# A Nanobody on the Strand Face of a BON Domain: The CDR3 Interface

## Target and Site

The target is a BON domain-containing protein from an unclassified *Methylobacterium*, and the sequence used here may be a single domain of it. The binder is a nanobody, a single antibody domain. Structures and binding outcomes alike are computed from predicted models, and none has been measured in the laboratory.

Target sequence: MPDTLGSRMDALSERRPSAYRVLLLAKTGAVIGMVRISVQDDDEAIERAKAMVDGHAVELWDGLRFIELFRPVD

Starting nanobody sequence: EVQLAESGGGLVEPGGSLRLSCAASGRTISGYTLGWGRQAPGKQRELVATIDPGGDTEYVDSVKGRFTISRDNAKNTVYLQMNSLKPEDTAVYYCNAFIDIEDEIGDASWGQGTQVTVSS

Predicted structure:
């Protein structure tokens, strides 16, 4: 399907595109929590995860696939 | 807040089997997605298996067919059956649990880990 960047495929496949999760980390490395985000692709997920870096690091995942760790900037 | 405690790690020969257990407390696990991750020294932590509240499972290719995740909500416990173990499976194995809430912070926890060593 050429429109997977932001469109739904069908009801059964909707769950697969929305597996993006942001793991929130304390400065100690302890897990604070997790947020599922409803975005259409990695680029959008990365943008959302970067916006969540507010004095703490976040990890971005898509199901079992690790995408990136974002740290608070210097 | 859910608390997680792993057990069942140990030393096993290549080709052997091991069953990891993860006892949850503080909250019932029925609404949580549960998983197992692992981390070898000097390596990135990786998730290897998950099981959602509905019982649907997902595995990374490197363990598919060898590892089986299961949950027992009545015992508040999640398991990882590990068969056909290889030296590459050597790692500290962590149980994890999280609530999958869209655009809201859900509970998330990792256990302290249990060592699995596959060596002759």
């Amino acid at each position: 399907m050429p429109d997977t960047l932001g469109s739904r495929m069908d009801a059964l496949s909707e769950r697969r595109p929305s597996a993006y999760r942001v793991l929130l980390l304390a400065k100690t490395g302890a897990v604070i929590g997790m947020v599922r985000i409803s975005v259409q692709d990695d680029d959008e997920a990365i943008e959302r995860a970067k916006a969540m870096v507010d004095g703490h690091a976040v990890e971005l995942w898509d199901g079992l696939r690790f995408i990136e760790l974002f740290r608070p900037v210097d | 807040e859910v608390q997680l405690a792993e057990s069942g790690g140990g030393l096993v020969e290549p080709g052997g089997s091991l069953r990891l257990s993860c006892a949850a407390s503080g909250r019932t696990i029925s609404g949580y997605t549960l998983g197992w991750g692992r981390q070898a020294p000097g390596k990135q932590r990786e998730l290897v298996a998950t099981i959602d509240p509905g019982g649907d499972t997902e595995y990374v290719d490197s363990v598919k067919g060898r590892f089986t995740i299961s949950r027992d909500n009545a015992k508040n416990t999640v398991y990882l059956q590990m068969n056909s173990l290889k030296p590459e499976d050597t790692a500290v194995y962590y149980c994890n649990a999280f609530i999958d809430i869209e655009d809201e912070i859900g509970d998330a926890s990792w256990g302290q880990g249990t060592q699995v060593t596959v060596s002759s």

Numbering runs sequentially along each chain, not by an antibody scheme. The site centres on two stretches of target strand, one containing Arg21 and Leu24, the other running from Gly33 to Arg36. Arg48 on a helix and Leu64 in a loop lie at its edges. The surface is therefore mixed, with nonpolar patches set among arginines. In the starting model, the nanobody's CDR3 covers the strands, while CDR2 and nearby framework residues rest on Leu64. Each mutant below is built on the running best, the best design so far.

## CDR3 Beside Arg36 and CDR2 Beside Leu64

The first mutant, I99T + I101V, likely disfavors complex formation, and the starting design remains the running best. In that design, the binder's Ile99 only grazes the target's Met34, while Ile101 forms a backbone-to-backbone hydrogen bond with Arg36. In the mutant, neither residue is placed reliably against the target. The contacts do not explain why, since the bond at position 101 does not depend directly on the side chain.

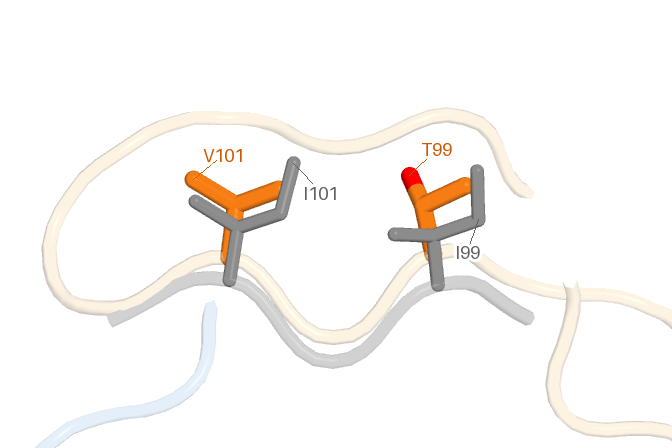
The mutations I99T and I101V, with old side chains in gray and new ones in orange; no target residue is close enough to be drawn in blue. Throughout, dashed lines are the polar contacts of just the one model drawn; the text counts only contacts that most of the models share.

Following E58R + D103Q, the binder–target complex is predicted to show impaired binding, and the running best is retained. Glu58, in the binder's CDR2, packs against the target's Leu64. Asp103, in CDR3, pairs its charge with Arg48 and holds Arg36 through a backbone hydrogen bond. Neither replacement settles into a dependable position. One plausible reason is that glutamine gives up the charge facing Arg48 without adding a large contact surface in exchange.

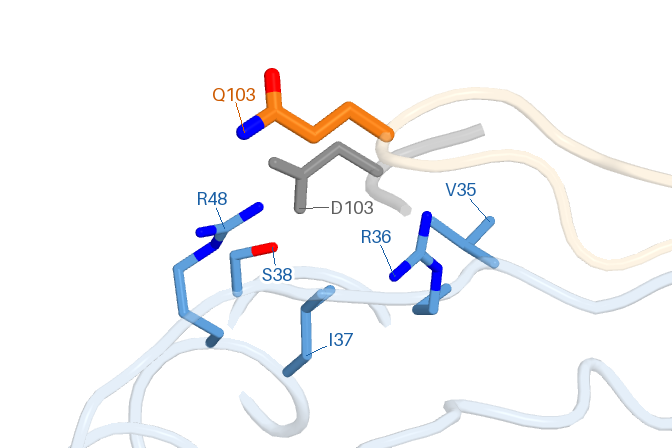
The mutation D103Q near target residues Val35, Arg36, Ile37, Ser38 and Arg48.

## The Arginine Pair and the Gly33–Met34 Surface

Taken on its own, the D100S + A108L mutant may well bind the target far less tightly than the running best, which stays in place. The binder's Asp100 forms salt bridges with the target's Arg21 and Arg36 and also packs against Arg36. Ala108, near the end of CDR3, packs on Gly33 and Met34. The model loses a trustworthy placement for both. Serine carries no charge to answer the two arginines, which may contribute, but the share owed to leucine is unknown.

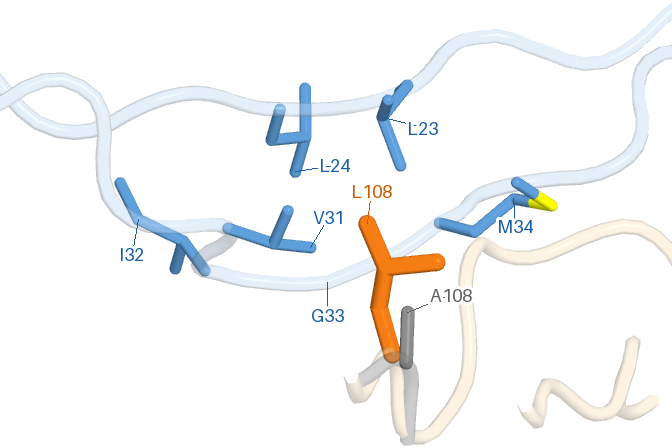
The mutation A108L, laid onto the earlier design's pose, near target residues Leu23, Leu24, Val31, Ile32, Gly33 and Met34.

When E104Y + A108R is applied, predicted contact with the target should weaken severely, so the mutant is not carried forward. The binder's Glu104 makes only marginal contact with the target's Met34 and Val35, whereas Ala108 sits directly on Gly33 and Met34. Neither new side chain finds a credible place. Arginine probably brings an unwelcome charge to the nonpolar surface beneath position 108, although the effect of E104Y cannot be separated from it.

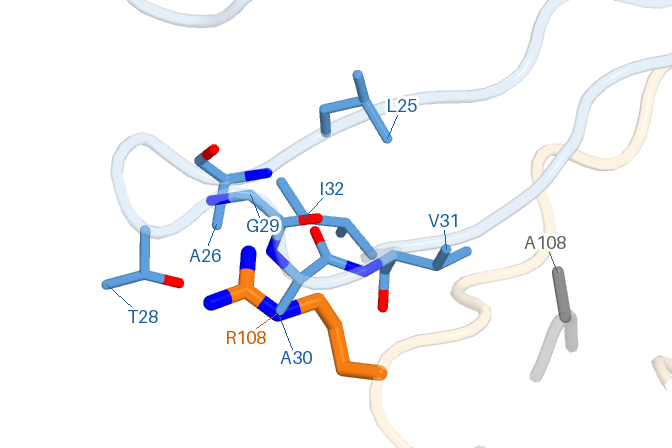
The mutation A108R, laid onto the earlier design's pose, near target residues Leu25, Ala26, Thr28, Gly29, Ala30, Val31 and Ile32.

For D52P + D100S, the predicted effect is unfavorable for binding, and the running best does not change. Asp52, in the binder's CDR2, has no steady contact with the target, so its replacement by proline has no obvious interfacial consequence. Asp100 is different, for it bridges the target's Arg21 and Arg36. With serine there, no reliable arrangement is predicted, as might be expected when a negative charge beside two positive ones disappears.

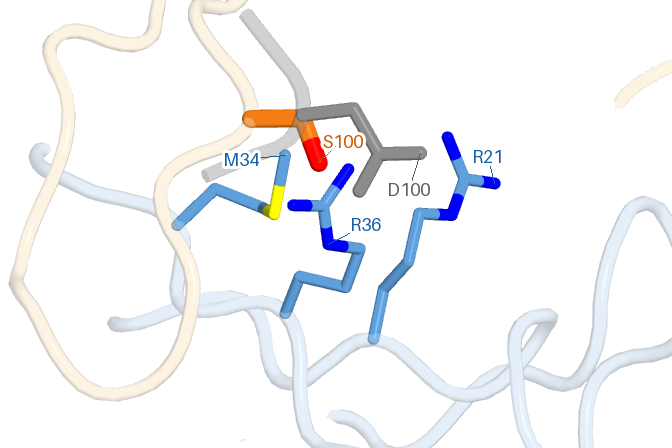
The mutation D100S near target residues Arg21, Met34 and Arg36.

The D52S + F98L mutant likely disfavors complex formation, and by a large margin; the running best stands. Asp52 again offers no contact from which to reason. Phe98, at the start of the binder's CDR3, packs on the target's Arg21 and Met34, and the model cannot position its leucine replacement securely. Leucine is nonpolar too, but it is shorter than phenylalanine and may cover this patch less well.

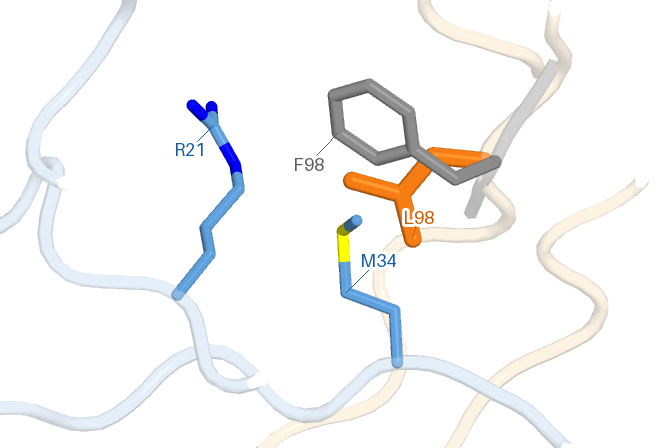
The mutation F98L, laid onto the earlier design's pose, near target residues Arg21 and Met34.

Following D100Q + I101V, the complex is predicted to show severely impaired binding, and the mutant is set aside. Before the change, the binder's Asp100 bridges the target's Arg21 and Arg36, and Ile101 bonds to Arg36 through its backbone. Afterwards, neither contact can be assigned with assurance. Glutamine is polar but uncharged, so it probably cannot replace the salt bridges, while the part played by valine remains open.

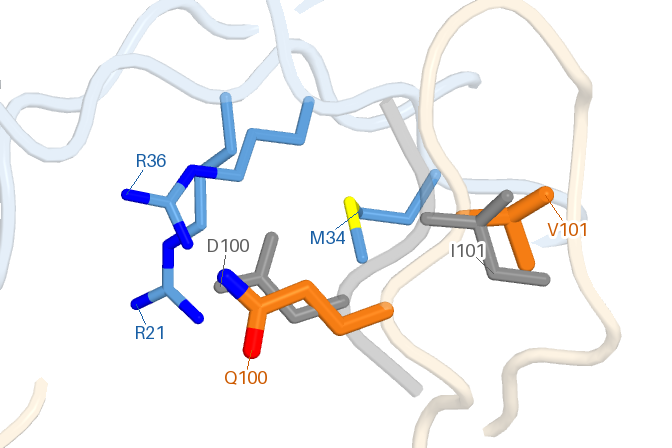
The mutations D100Q and I101V near target residues Arg21, Met34 and Arg36.

Taken on its own, the D100N + I101K mutant may well bind the target less tightly than the running best, which is kept. The same two binder positions are involved, with the same contacts to the target's Arg21 and Arg36 at stake, and again no firm placement survives. Asparagine is close to aspartate in size but lacks its charge, which suggests that charge matters here. The lysine at 101 changes at the same time, so its contribution is unresolved.

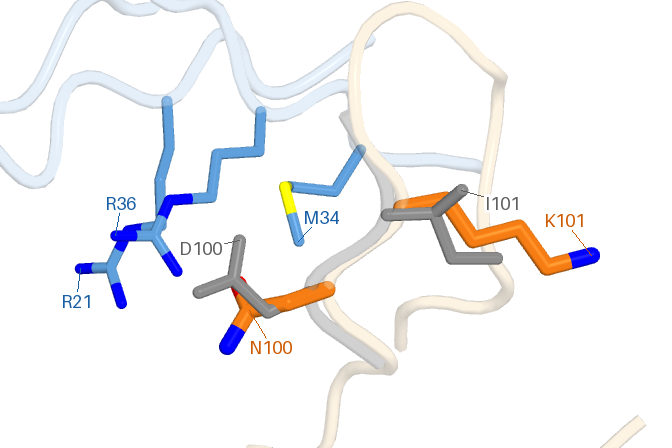
The mutations D100N and I101K near target residues Arg21, Met34 and Arg36.

## CDR3 from Residue 98 to Residue 108

When D100E + D103W is applied, predicted contact with the target should strengthen, and this mutant becomes the running best. The binder's Glu100 keeps a salt bridge with the target's Arg21 and packs on Met34, though its bridge to Arg36 is no longer seen. Trp103 gives up the salt bridge with Arg48 but retains the backbone hydrogen bond with Arg36, and it now packs on Ile37, Ser38, Val39, Arg48 and Met52. Glu102 loses its packing and salt bridge with Arg36. The broad aromatic surface of tryptophan may outweigh these losses, but the two mutations are not tested apart.

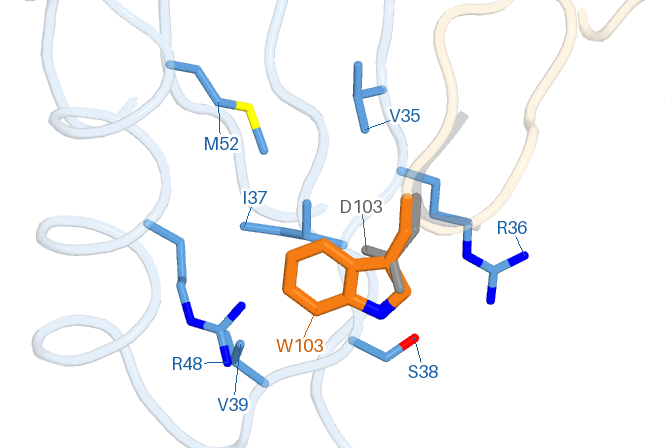
The mutation D103W near target residues Val35, Arg36, Ile37, Ser38, Val39, Arg48 and Met52.

For F98M + I99E, the predicted effect is favorable for binding, and the mutant is carried forward. In the design it replaces, the binder's Phe98 packs only on the target's Met34; Met98 covers both Arg21 and Met34. Residue 99 grazes Met34 before and after. Contacts from framework residues Gln44 to Phe66 and Arg45 to Glu59 disappear. Methionine's long, nonpolar side chain may suit the patch, though I99E could also contribute.

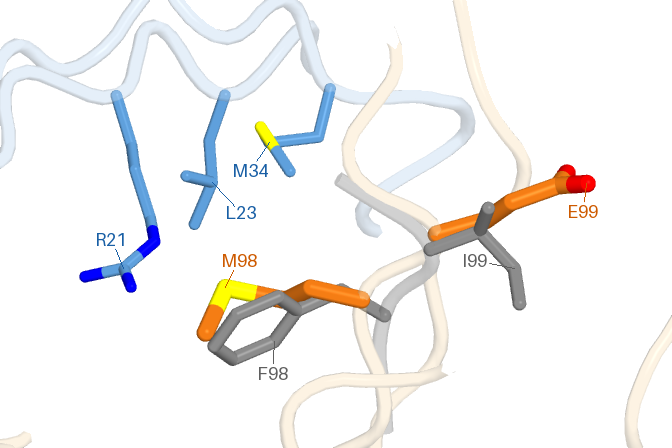
The mutations F98M and I99E near target residues Arg21, Leu23 and Met34.

The I101R + A108Y mutant likely favors complex formation by a large margin and becomes the running best. Ile101 of the preceding design merely brushes the target's Val35 and Arg36; Arg101 has a backbone hydrogen bond with Arg36. Ala108 packs only on Gly33, whereas Tyr108 spreads over Leu23, Val31, Gly33 and Met34. Elsewhere, the binder's Leu47 leaves Trp61, Thr50 leaves Leu64, and Glu100 no longer packs on Met34. The larger aromatic side chain at 108 plausibly accounts for part of the gain, but the pair arrives together.

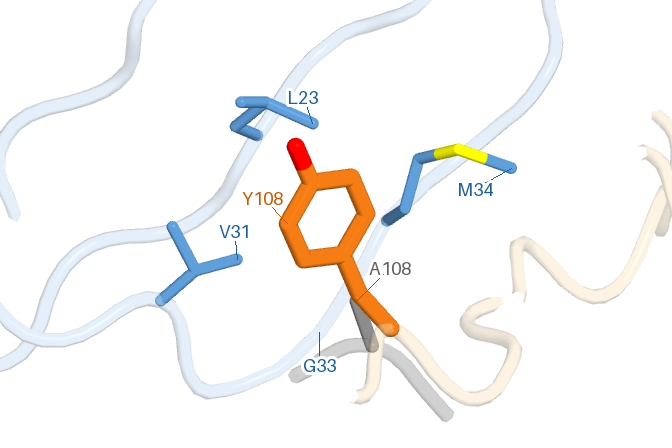
The mutation A108Y near target residues Leu23, Val31, Gly33 and Met34.

## The Middle of the CDR3 Loop

Following E100Q + R101G, the complex is predicted to show severely impaired binding, and the running best is unchanged. Its Glu100 bridges the target's Arg21 and Arg36, and its Arg101 holds Arg36 through the backbone. Neither interaction is dependably recovered. Glutamine is nearly the same size as glutamate, so the missing charge is a likely contributor; glycine may add its own effect.

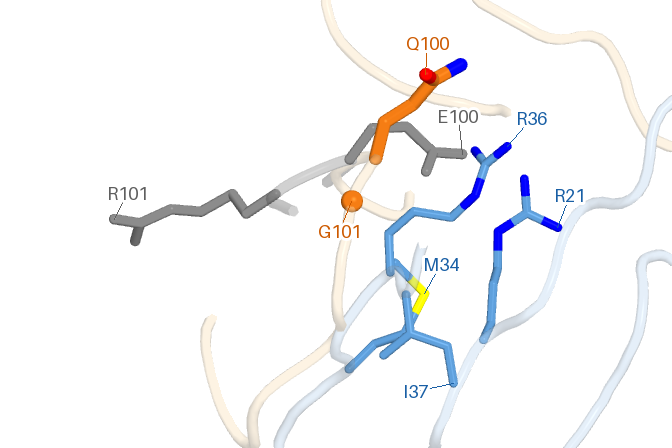
The mutations E100Q and R101G, laid onto the earlier design's pose, near target residues Arg21, Met34, Arg36 and Ile37.

Taken on its own, the M98A + E104N mutant may well bind the target far less tightly than the running best, and it is not adopted. The binder's Met98 packs on the target's Arg21 and Met34, while Glu104 scarcely meets Met34 and Val35. The model places neither substitute convincingly. Alanine is much smaller than methionine and probably leaves the patch poorly covered, but the asparagine may also do harm.

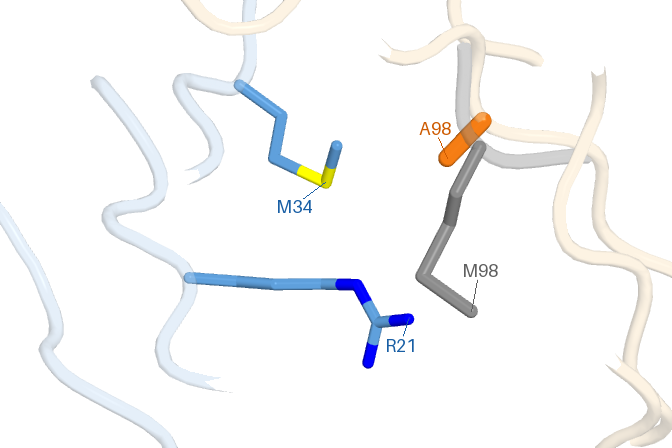
The mutation M98A, laid onto the earlier design's pose, near target residues Arg21 and Met34.

When E104M + I105N is applied, predicted contact with the target should weaken severely, and the running best persists. The binder's Ile105 packs on the target's Leu24, next to the lightly touching Glu104. No secure position is found for either new residue. Asparagine is polar and poorly matched to a leucine, which offers a reasonable explanation at 105; the contacts say little about methionine at 104.

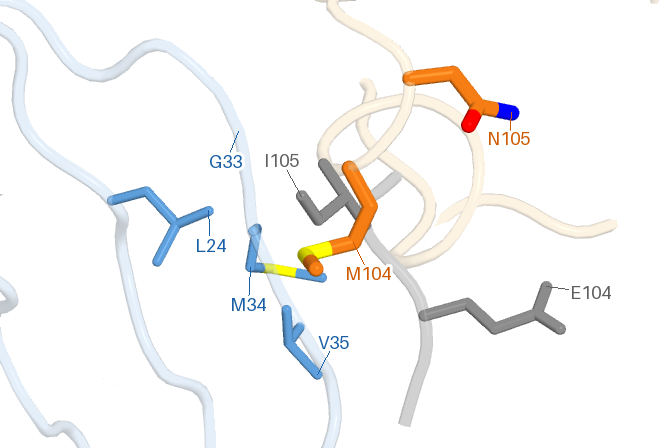
The mutations E104M and I105N, laid onto the earlier design's pose, near target residues Leu24, Gly33, Met34 and Val35.

## The Met34 Surface and Its Neighbours

For E99Q + Y108A, the predicted effect is unfavorable for binding, and the mutant is dropped. Residue 99 of the binder still skims the target's Met34. Ala108 keeps Gly33 and Met34 but loses the Leu23 and Val31 contacts made by Tyr108. Contacts return from Gln44 to Phe66, Leu47 to Trp61 and Thr50 to Leu64, yet they do not appear to compensate. The smaller surface at 108 is a probable cause, with some doubt left by E99Q.

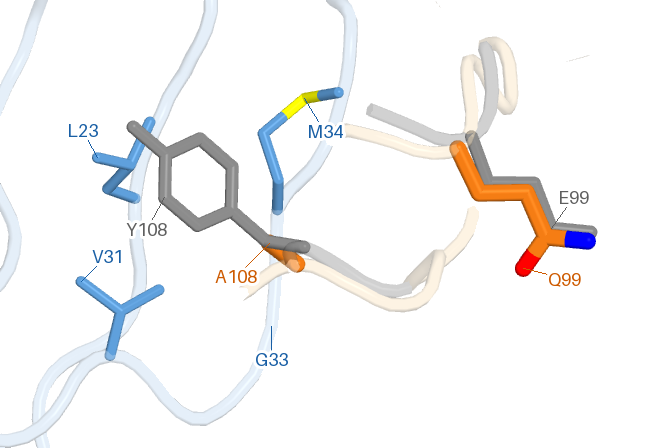
The mutations Y108A and E99Q near target residues Leu23, Val31, Gly33 and Met34.

The R101P + G106R mutant likely disfavors complex formation, again by a large margin, and the running best is preserved. Both binder positions work through their backbones: Arg101 bonds to the target's Arg36, and Gly106 to Met34. The model supports neither bond with confidence after the change. Proline lacks the backbone N–H of other residues, and arginine is far bulkier than glycine, so either mutation could disturb this pairing.

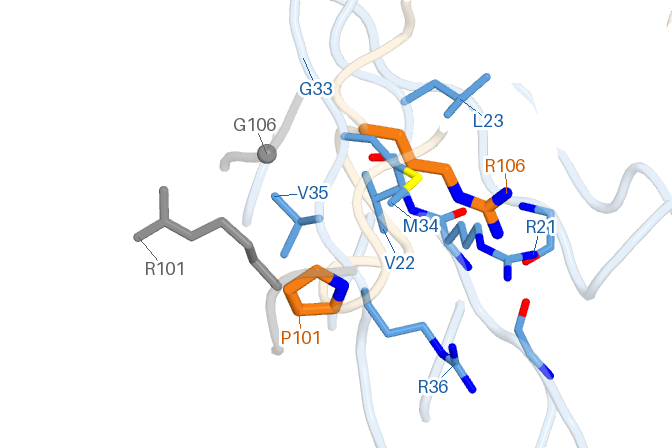
The mutations G106R and R101P, laid onto the earlier design's pose, near target residues Ala19, Arg21, Val22, Leu23, Gly33, Met34, Val35, Arg36 and Trp61.

Following E100D + I105V, the complex is predicted to show essentially unchanged binding, and the running best is kept. Asp100 preserves the binder's salt bridges with the target's Arg21 and Arg36 and adds packing on Arg36. Val105 still packs on Leu24. Both mutations conserve the character of the original side chain, acidic in one case and nonpolar in the other, which fits the small effect.

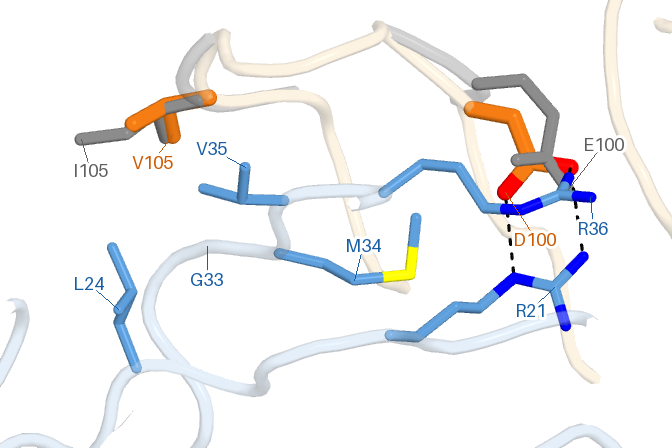
The mutations E100D and I105V near target residues Arg21, Leu24, Gly33, Met34, Val35 and Arg36.

Taken on its own, the I105P + Y108G mutant may well bind the target far less tightly than the running best, which remains in force. The binder's Ile105 covers the target's Leu24, and Tyr108 covers Leu23, Val31, Gly33 and Met34. Neither replacement is located with any certainty. Glycine has no side chain with which to cover that surface, a likely part of the loss, while proline may disturb the loop as well.

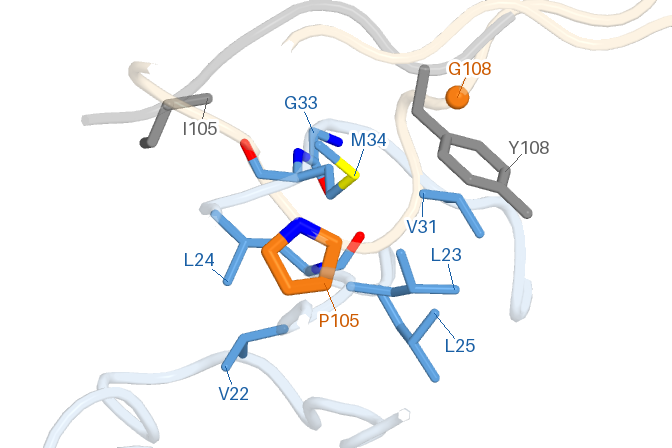
The mutations I105P and Y108G, laid onto the earlier design's pose, near target residues Val22, Leu23, Leu24, Leu25, Val31, Gly33 and Met34.

When E99R + E100D is applied, predicted contact with the target should weaken severely, and the mutant is not retained. The listed contacts hardly show why: Arg99 still brushes the target's Met34, and Asp100 keeps its salt bridges with Arg21 and Arg36. Because E100D is tolerated alongside I105V, suspicion falls on E99R. A positive charge added to an arginine-rich site may be unfavorable, though this remains an inference.

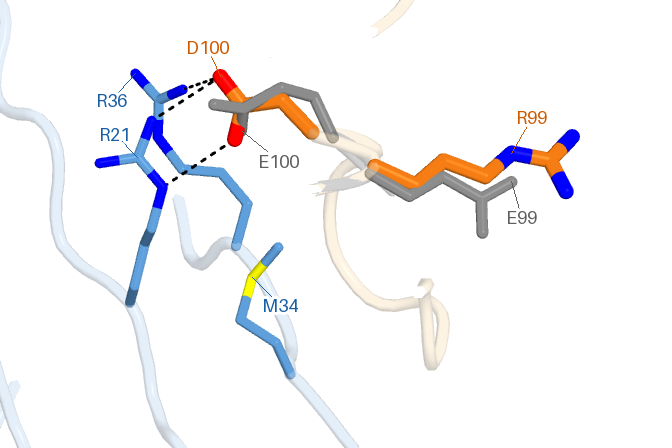
The mutations E100D and E99R near target residues Arg21, Met34 and Arg36.

The overall best design is thus the I101R + A108Y mutant, which also carries F98M, I99E, D100E and D103W. It is predicted to bind far better than the starting nanobody.

Final nanobody sequence: EVQLAESGGGLVEPGGSLRLSCAASGRTISGYTLGWGRQAPGKQRELVATIDPGGDTEYVDSVKGRFTISRDNAKNTVYLQMNSLKPEDTAVYYCNAMEEREWEIGDYSWGQGTQVTVSS

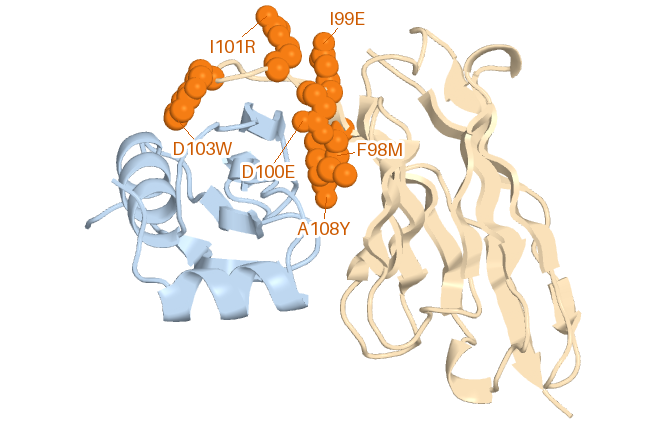
The whole final complex, with the target in pale blue, the binder in pale orange and the side chains that differ from the start as orange spheres.

## What the Target Asks of a Binder

The predictions favor a CDR3 that matches the target's alternation of charge and nonpolar surface. Position 100 calls for an acid facing Arg21 and Arg36: aspartate and glutamate both serve, whereas every mutant with serine, asparagine or glutamine there fares worse, always with a second mutation present. Position 98 favors a long nonpolar side chain over Arg21 and Met34; methionine appears in the best design, while leucine and alanine occur only in losing pairs.

Position 103 favors tryptophan, whose contacts reach from Ile37 to Met52, and position 108 favors tyrosine over Leu23, Val31, Gly33 and Met34. At 108, leucine, arginine, alanine and glycine all appear in weaker mutants. Position 105 needs a modest nonpolar residue against Leu24, either isoleucine or valine, rather than asparagine or proline.

Positions 101 and 106 contribute backbone hydrogen bonds to Arg36 and Met34. Arginine at 101 and glycine at 106 are the choices to keep, and proline at 101 or a bulky residue at 106 looks risky. At the edge, Glu58 packs on Gly63 and Leu64 and hydrogen-bonds to the backbone of Leu64, so it too merits keeping.

Glutamate is the prudent choice at 99 and 104, although their slight contacts do not explain the preference, and added positive charge at 99 is best avoided. Position 52 stays unresolved. Since nearly all these lessons come from paired mutations, testing them singly is the natural next step.